The target is a phage protein with this sequence: MINIKPVIFKELQKVADNVTDTYPSDWENVPVVIFLEEQNKPGEWFDDQEKKSHIRYKVDIFDKDSTSDLAVKINEIFASLGLRRTDCQDVPDPSHLRHKLMRFEGIVDLNSQLVYQYRMEN

The starting antibody Fv, with heavy (HC) and light (LC) chains each numbered sequentially, is: VH: QVQLVQSGAEVKKPGSSVKVSCKASGYTFTKHRIHWVRQAPGQGLEWIGVIIYYDDYTAYNQKFKGRATITADKSTSTAYMELSSLRSEDTAVYYCAREVKAKGASPFVLDVWGQGTLVTVSS VL: QIQLTQSPSSLSASVGDRVTITCSASSSISDVYWYQQKPGKAPKAWIYKTSNLLSGVPSRFSGSGSGTDYTLTISSLQPEDFATYYCQQEKYLLSTFGGGTKVEIK

Predicted structure:
């Protein structure tokens, strides 16, 4: 199992000031990007890539204004990590903030140490 | 005010290990990442790795995979870098450096550097 | 792994000259960071996020670029600018430095 969360966190901080992996206690600081690892399960073995993990992330963007430009930037980050977008939708929210939900999935190469070699595609 | 103070110079035999310390003061140790960088005589800077203190997460330059170990001790505000299986080409000045979380969308810069630790590997 | 290639590796210039140092990445990156190092000293942070000068850095220094190509420019070289300059990038928590550019004053 690989912990890729710190990598995603650092990359998301490049495009948003308020990034968290927990629900914020205060919603004054928007836009806010909430990212959650929904799945990290053992990958498959084949050839010299015996250590792979299946990973799925959910990303929620909340803002008073449009979430679309930030969603494009977030998509580019995950695509560069080799995680394919599987969901992107506006979600009605009781808080009257604009809310966009995104999901990204992929297989990460674990390599014997800290894995950092992804298939990078734009 | 903010300082990173490193352990003293060391002379090591090939095949042995070295552990360099980096004591931080003047800031909240847990709020900033520590990087390790080396410089062989007359050569450029070479990044070794980083520790993200909050999660004890480490990342390494692939060149040092399996030989370098970066750790930290919260109680003493001290980071460590251990390099094993030393070779003559590991002779270098080893630096620790603090990554600052700057406001804006890019929290990365190494603003404070330790004084450097010369590690000499000689037979 | 992203490689940074600095050019030139060294240069000699006169006081008052305009000096340009390049840093080219093997693939697209978001930003570069520049460090100045004088002989026998630890590097100093100089420019962050491509174009922002650290406190105390003279205004004759500037940085620019995007994608794979970045530059550090000294508009009017001064004697105290004798140093080696390194670019750095970070992506996916992995960092690399350029090979350095040594600036010598004639």
């Amino acid at each position: 199992m690989i912990n890729i969360k710190p990598v995603i966190f650092k990359e998301l901080q490049k495009v948003a000031d308020n990034v968290t992996d927990t629900y914020p206690s205060d919603w004054e600081n928007v836009p806010v990007v909430i990212f959650l690892e929904e799945q990290n399960k053992p990958g498959e073995w084949f050839d010299d890539q015996e250590k792979k993990s299946h990973i799925r992330y959910k990303v929620d963007i909340f803002d008073k204004d449009s979430t679309s430009d930030l969603a494009v930037k977030i998509n580019e980050i995950f695509a560069s990590l080799g995680l394919r977008r599987t969901d992107c939708q506006d979600v009605p929210d009781p808080s009257h903030l604009r809310h966009k939900l995104m999901r990204f999935e992929g297989i990460v190469d674990l390599n014997s140490q800290l894995v950092y070699q992804y298939r990078m595609e734009n | 005010q903010v300082q990173l103070v490193q352990s003293g110079a060391e002379v090591k035999k090939p095949g042995s290990s070295v552990k360099v310390s980096c004591k931080a003061s003047g800031y909240t140790f847990t709020k900033h990442r520590i990087h390790w960088v080396r410089q062989a005589p007359g050569q450029g800077l070479e990044w070794i790795g980083v520790i993200i203190y909050y999660d004890d997460y480490t990342a390494y330059n692939q060149k040092f995979k399996g030989r370098a170990t970066i750790t930290a001790d919260k109680s003493t505000s001290t980071a460590y870098m251990e390099l094993s299986s030393l070779r003559s080409e590991d002779t270098a000045v080893y630096y620790c450096a603090r990554e600052v979380k700057a406001k804006g969308a890019s929290p990365f810069v190494l603003d404070v550097w330790g004084q450097g630790t010369l590690v000499t590997v000689s037979s | 792994q992203i490689q940074l290639t600095q050019s030139p590796s060294s240069l000699s210039a006169s006081v008052g000259d305009r000096v340009t140092i390049t840093c080219s990445a093997s693939s697209s990156i978001s930003d570069v960071y520049w460090y100045q190092q004088k002989p026998g000293k630890a590097p100093k942070a100089w420019i962050y996020k491509t174009s922002n000068l650290l406190s105390g850095v003279p205004s004759r220094f500037s940085g620019s670029g995007s994608g794979t190509d970045y530059t550090l420019t000294i508009s009017s070289l001064q004697p105290e600018d004798f140093a080696t300059y390194y670019c750095q990038q970070e992506k996916y928590l992995l960092s690399t430095f350029g090979g350095g550019t040594k600036v010598e004053i004639k």

All structures here are predictions, and each effect reflects a computed assessment of the interface rather than a measurement.

## HC G104P

HC G104P, in CDR-H3, is predicted to be harmless but no improvement, so the starting design remains the parent. Glycine and proline both only graze target Asp17. Neighboring HC Ala105 loses its packing against target Val15, apparently at little cost.

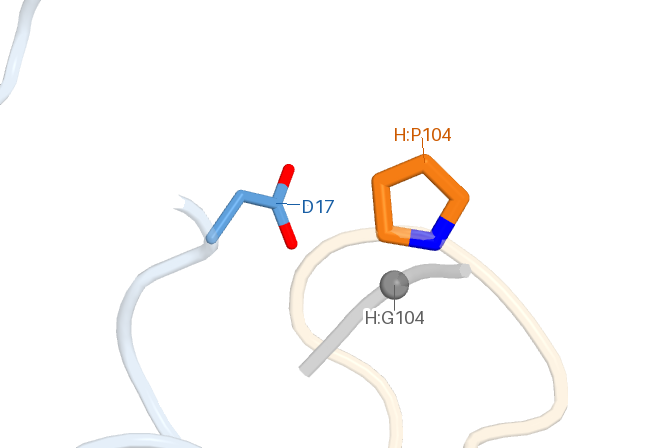
HC G104P is shown beside target Asp17, with the old side chain gray, the new one orange and the target blue. Here and below, any dashes link polar atoms that lie close in one sampled model; only those that persist from model to model count as bonds in the text.

## LC Y92F

LC Y92F, in CDR-L3, ranks better and becomes the parent. The tyrosine lies against target Val7, Glu11, Ser80 and Leu81, with a backbone hydrogen bond to Glu11 and another hydrogen bond to the Ser80 backbone. Phenylalanine gives up the bond to Ser80, keeps the rest, and reaches target Met120 as the pose shifts. The ring seems to be what matters on this partly nonpolar patch, and the hydroxyl may not repay the cost of taking it out of water.

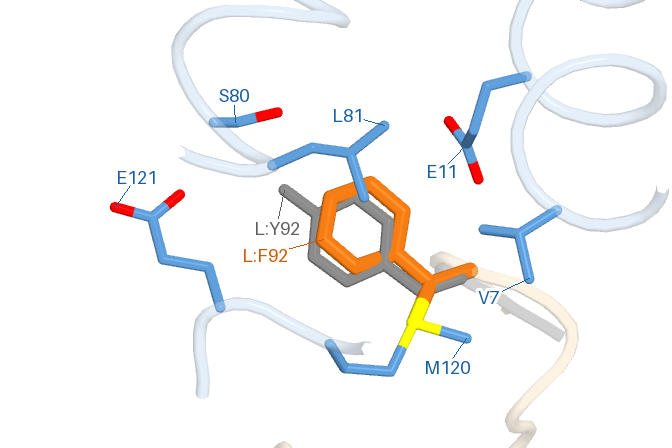
LC Y92F is shown with target Val7, Glu11, Ser80, Leu81 and Met120.

## HC R33D

HC R33D, in CDR-H1, is predicted to strengthen binding and is carried forward. The arginine hydrogen-bonds to target Gln13 but also presses against target Lys10, putting two positive charges together. Aspartate replaces these contacts with a salt bridge to Lys10, and turning repulsion into attraction probably explains the gain. The pose moves too: HC Tyr54 settles against target Pro6 and Asp21, while LC Glu90 loses its packing and salt bridge with Lys10.

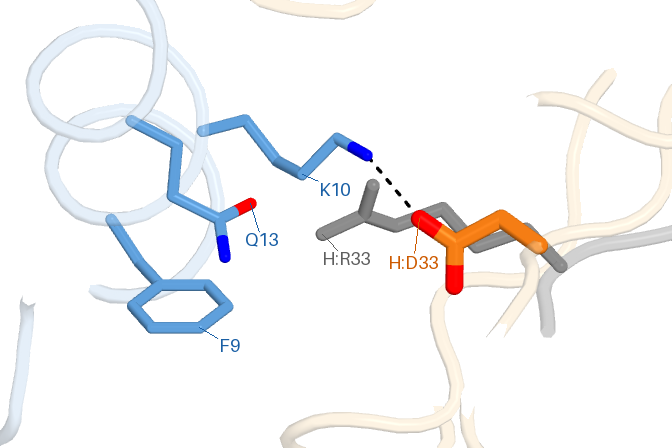
HC R33D is shown with target Phe9, Lys10 and Gln13.

## HC K101H

With HC K101H, in CDR-H3, the ranking hardly changes, and the parent stays. The lysine makes a salt bridge with target Asp17 and a hydrogen bond to its backbone, whereas histidine only brushes target Lys10 and Gln13. Those bonds appear to be worth little, as is common where water competes for charged groups.

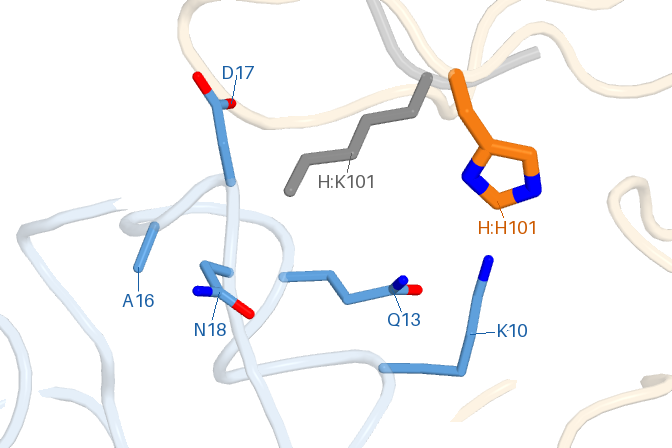
HC K101H is shown with target Lys10, Gln13 and Asp17.

## LC F92N

LC F92N is computed to be unfavorable and is set aside. Asparagine keeps the backbone hydrogen bond to target Glu11 but loses the ring's packing against Val7, Glu11, Ser80 and Leu81. A small polar amide is presumably a poor cover for that surface. New contacts elsewhere, HC Tyr54 with target Lys5 and HC Phe108 with target Lys14, do not make up the difference.

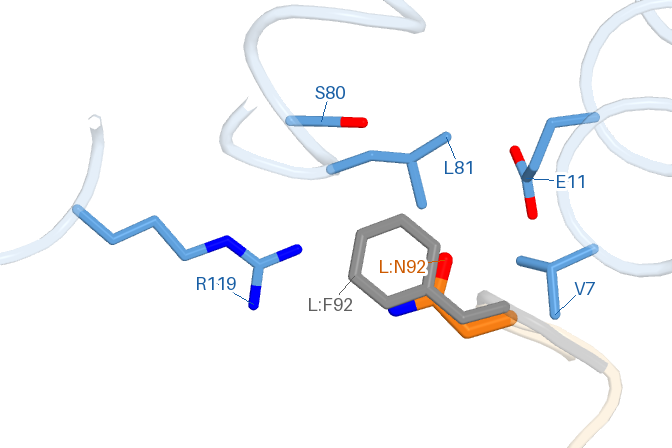
LC F92N is shown with target Val7, Glu11, Ser80 and Leu81.

## HC I52D, LC L54E and LC L93I

The mutant combining HC I52D, LC L54E and LC L93I is more likely to bind, by the model, and all three mutations pass into the parent. In CDR-H2, HC Ile52 rests against target Lys10, while the aspartate has no persistent contact. LC position 54, in CDR-L2, has none before or after. In CDR-L3, LC Ile93 covers target Pro6, Val7 and Lys10, as the leucine does.

In the shifted pose, HC Tyr54 gains packing with target Lys5, HC Phe108 with target Lys14 and LC Glu90 with target Lys10, while HC Ala105 leaves target Ala16. Extra negative charge may suit this lysine-rich site, or the isoleucine may seat its loop differently, but no single mutation can be credited.

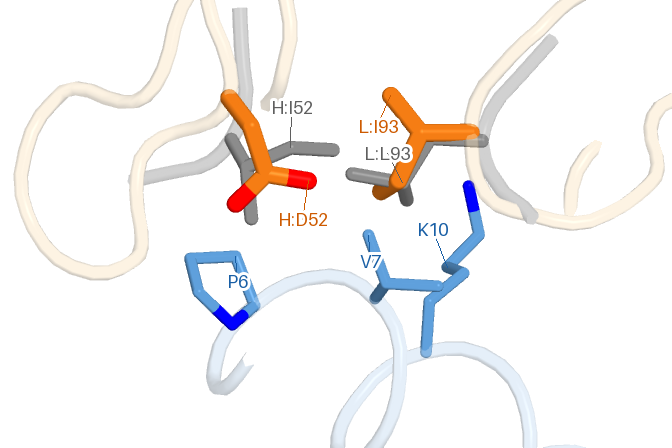
LC L93I and HC I52D are shown with target Pro6, Val7 and Lys10.

## HC E99T

HC E99T, in CDR-H3, is predicted to weaken binding, so the glutamate stays. It forms a salt bridge with target Lys10, which the shorter, neutral threonine cannot replace. The pose shifts, adding hydrogen bonds from HC Tyr53 to target Gln13 and from HC Lys101 to the target Asp17 backbone, and bringing HC Ala105 against target Val15. The lost charge pair seems to outweigh them all.

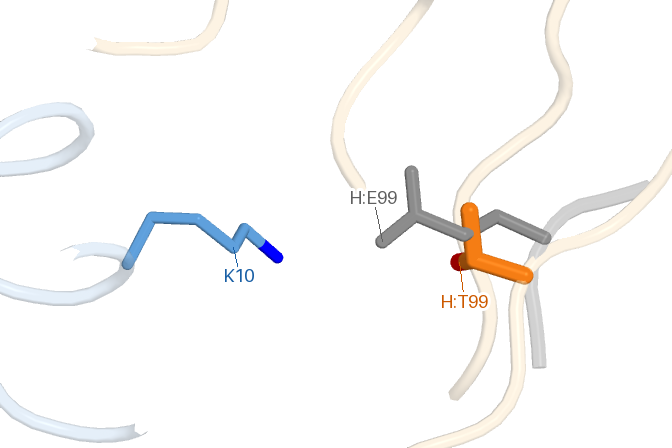
HC E99T is shown with target Lys10.

## HC D52I, LC K91N and LC F92G

Together, HC D52I, LC K91N and LC F92G rank far worse than the parent and are dropped. Neither residue at HC position 52 holds a stable contact here, and LC position 91, in CDR-L3, only skims the target either way. Glycine at LC position 92 keeps the backbone hydrogen bond to target Glu11 but has no side chain to cover the Val7 and Leu81 patch. As the pose moves, LC Glu90 also loses its packing against target Lys10 and its backbone hydrogen bond to Lys14. The missing ring is the obvious suspect, although the other mutations may share the blame.

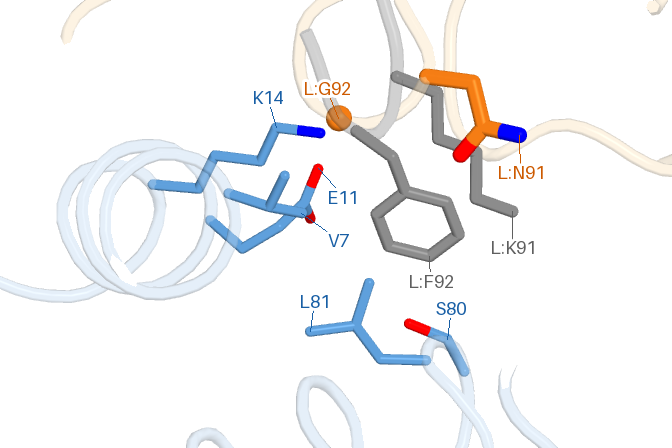
LC F92G and LC K91N are shown with target Val7, Glu11, Lys14, Ser80 and Leu81.

## LC I93R

LC I93R is computed to be roughly neutral, and the parent keeps its isoleucine. Arginine lies against the same target residues, Pro6, Val7 and Lys10, and adds a hydrogen bond to the Pro6 backbone. Its aliphatic stem probably stands in for the isoleucine, while any benefit from the new bond may be offset by positive charge near the target's lysines.

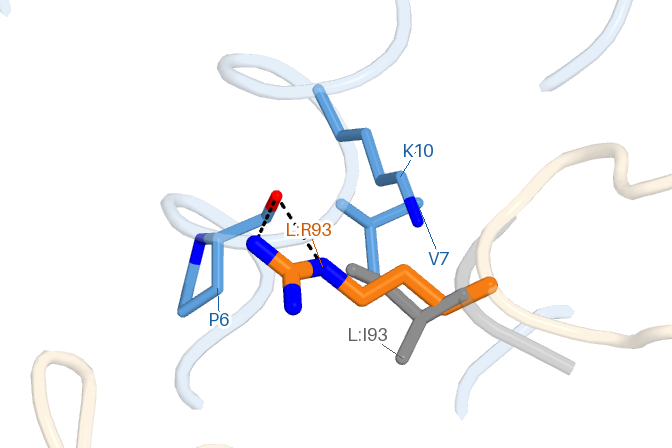
LC I93R is shown with target Pro6, Val7 and Lys10.

## HC F108A

HC F108A, in CDR-H3, is predicted to be harmful and is not kept. The phenylalanine spans target Lys10, Gln13 and Lys14 along one helix, and alanine makes no lasting contact. Lysine and glutamine have nonpolar stems beneath their polar tips, so the ring probably contributes by covering them.

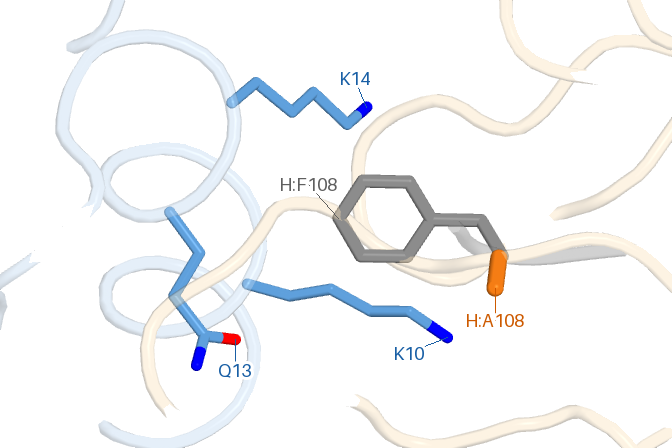
HC F108A is shown with target Lys10, Gln13 and Lys14.

## HC F108E

By the model, HC F108E is less likely to bind, leaving the parent unchanged. An acid might seem a natural partner for the lysines, yet this glutamate forms no salt bridge. It retains packing against target Lys14 and loses Lys10 and Gln13. Taken with the alanine, this suggests that the position needs a broad nonpolar face more than a complementary charge.

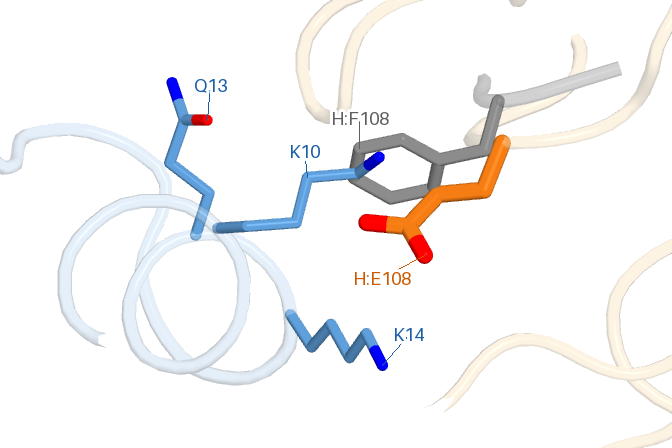
HC F108E is shown with target Lys10, Gln13 and Lys14.

## LC F92N in the current parent

LC F92N, now in the parent carrying HC I52D, LC L54E and LC L93I, ranks far worse and is again rejected. Asparagine holds the backbone hydrogen bond to target Glu11 and still meets Leu81, but the packing with Val7, Glu11 and Ser80 goes. The pose also shifts, and LC Ile93 comes off target Pro6. The ring may therefore help position its neighbor as well as make its own contacts.

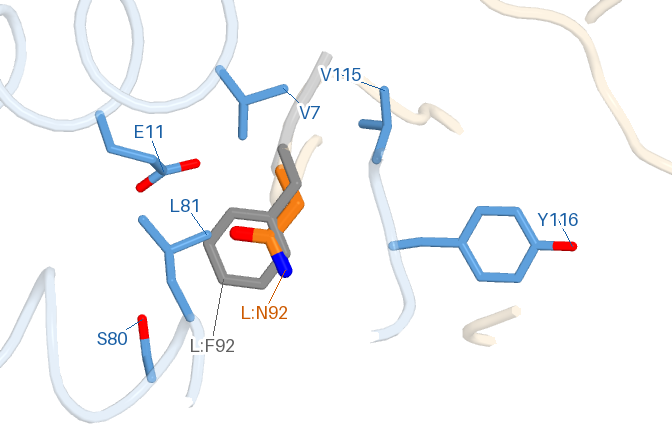
LC F92N is shown with target Val7, Glu11, Ser80, Leu81, Val115 and Tyr116.

## LC E90Y

LC E90Y, in CDR-L3, is computed to be strongly unfavorable, and the glutamate is retained. In this parent it forms salt bridges with both target Lys10 and Lys14, despite lying near the like charge of target Glu11. Tyrosine preserves only the backbone hydrogen bond to Lys14, and in the altered pose LC Ile93 loses target Pro6 and Lys10. Lost charge and added bulk could both contribute.

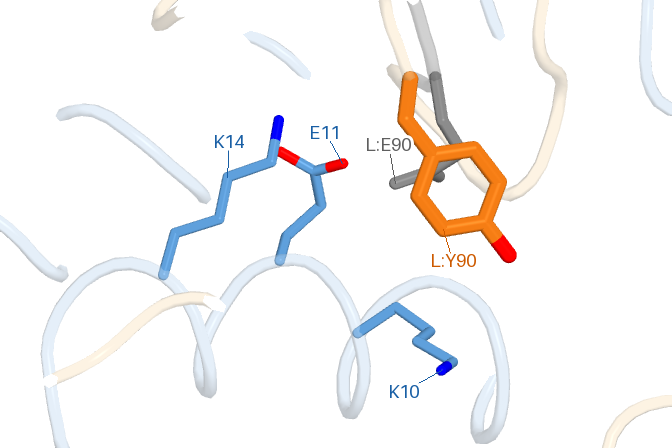
LC E90Y is shown with target Lys10, Glu11 and Lys14.

## HC A102L, HC K103L and LC F92E

The combination of HC A102L, HC K103L and LC F92E is predicted to weaken binding greatly and is discarded. In the parent's CDR-H3, HC Ala102 sits against target Gln13 and HC Lys103 hydrogen-bonds to the target Asp17 backbone, while LC Phe92 covers the target's Val7 and Leu81 patch. The mutant cannot be placed on the target with confidence, so its contacts offer no explanation. Swapping the ring for an acid beside target Glu11 is plausibly costly, but that effect cannot be separated from those of the leucines.

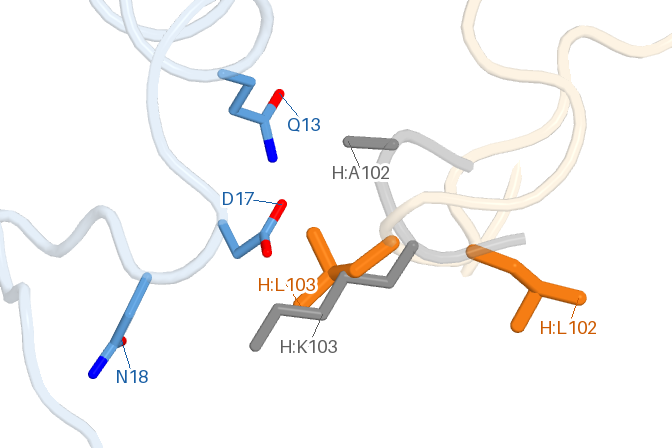
HC K103L and HC A102L are shown with target Gln13, Asp17 and Asn18, with the mutant laid onto the parent's pose.

## LC K91Y

LC K91Y ranks far worse, and the lysine stays. It makes only glancing contact with target Glu11 and Lys14, and tyrosine does much the same while also grazing Ser80. These contacts do not explain so large a drop. The pose does shift, taking LC Ile93 away from target Pro6, so the bulky ring may disturb how CDR-L3 sits.

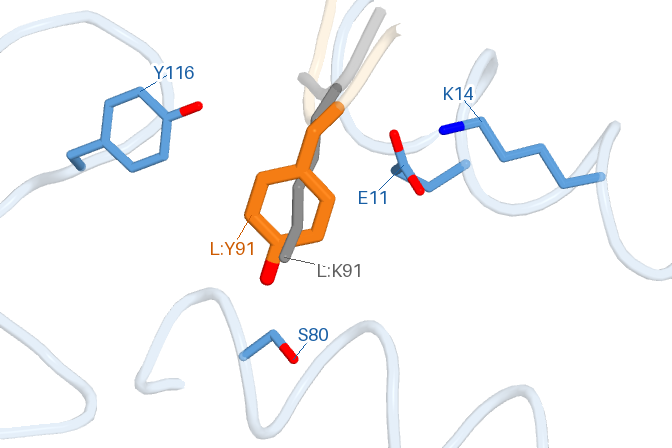
LC K91Y is shown with target Glu11, Lys14, Ser80 and Tyr116.

## The resulting design

The best design carries HC R33D and I52D with LC L54E, Y92F and L93I. It ranks far better than the start, and its interface is predicted with moderate confidence.

Its sequence is: VH: QVQLVQSGAEVKKPGSSVKVSCKASGYTFTKHDIHWVRQAPGQGLEWIGVIDYYDDYTAYNQKFKGRATITADKSTSTAYMELSSLRSEDTAVYYCAREVKAKGASPFVLDVWGQGTLVTVSS VL: QIQLTQSPSSLSASVGDRVTITCSASSSISDVYWYQQKPGKAPKAWIYKTSNLESGVPSRFSGSGSGTDYTLTISSLQPEDFATYYCQQEKFILSTFGGGTKVEIK

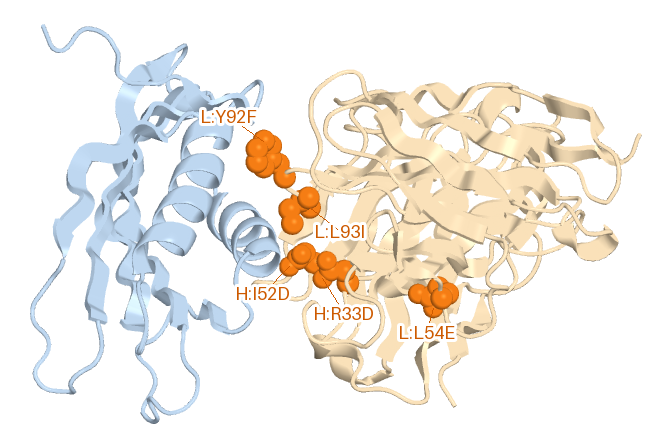
The final complex is shown with the target pale blue, the binder pale orange and the side chains that differ from the start as orange spheres.

The predictions favor a binder that surrounds target Lys10 with acidic side chains. HC Asp33, HC Glu99 and LC Glu90 all pair with it, and LC Glu90 also pairs with target Lys14. Beside these charges they favor aromatic rings: LC Phe92 over target Val7, Glu11, Ser80 and Leu81, and HC Phe108 across target Lys10, Gln13 and Lys14. LC position 93 appears more tolerant, since leucine, isoleucine and arginine all cover target Pro6, Val7 and Lys10. HC Tyr54 and HC Tyr57 add packing around target Pro6, though no mutant tests them.

The predictions argue against a positive charge at HC position 33, removing the acid at HC 99 or LC 90, exchanging either phenylalanine for a small or polar residue, and placing tyrosine at LC 91. The CDR-H3 contacts with target Asp17, at least those from HC 101 and HC 104, seem to count for little.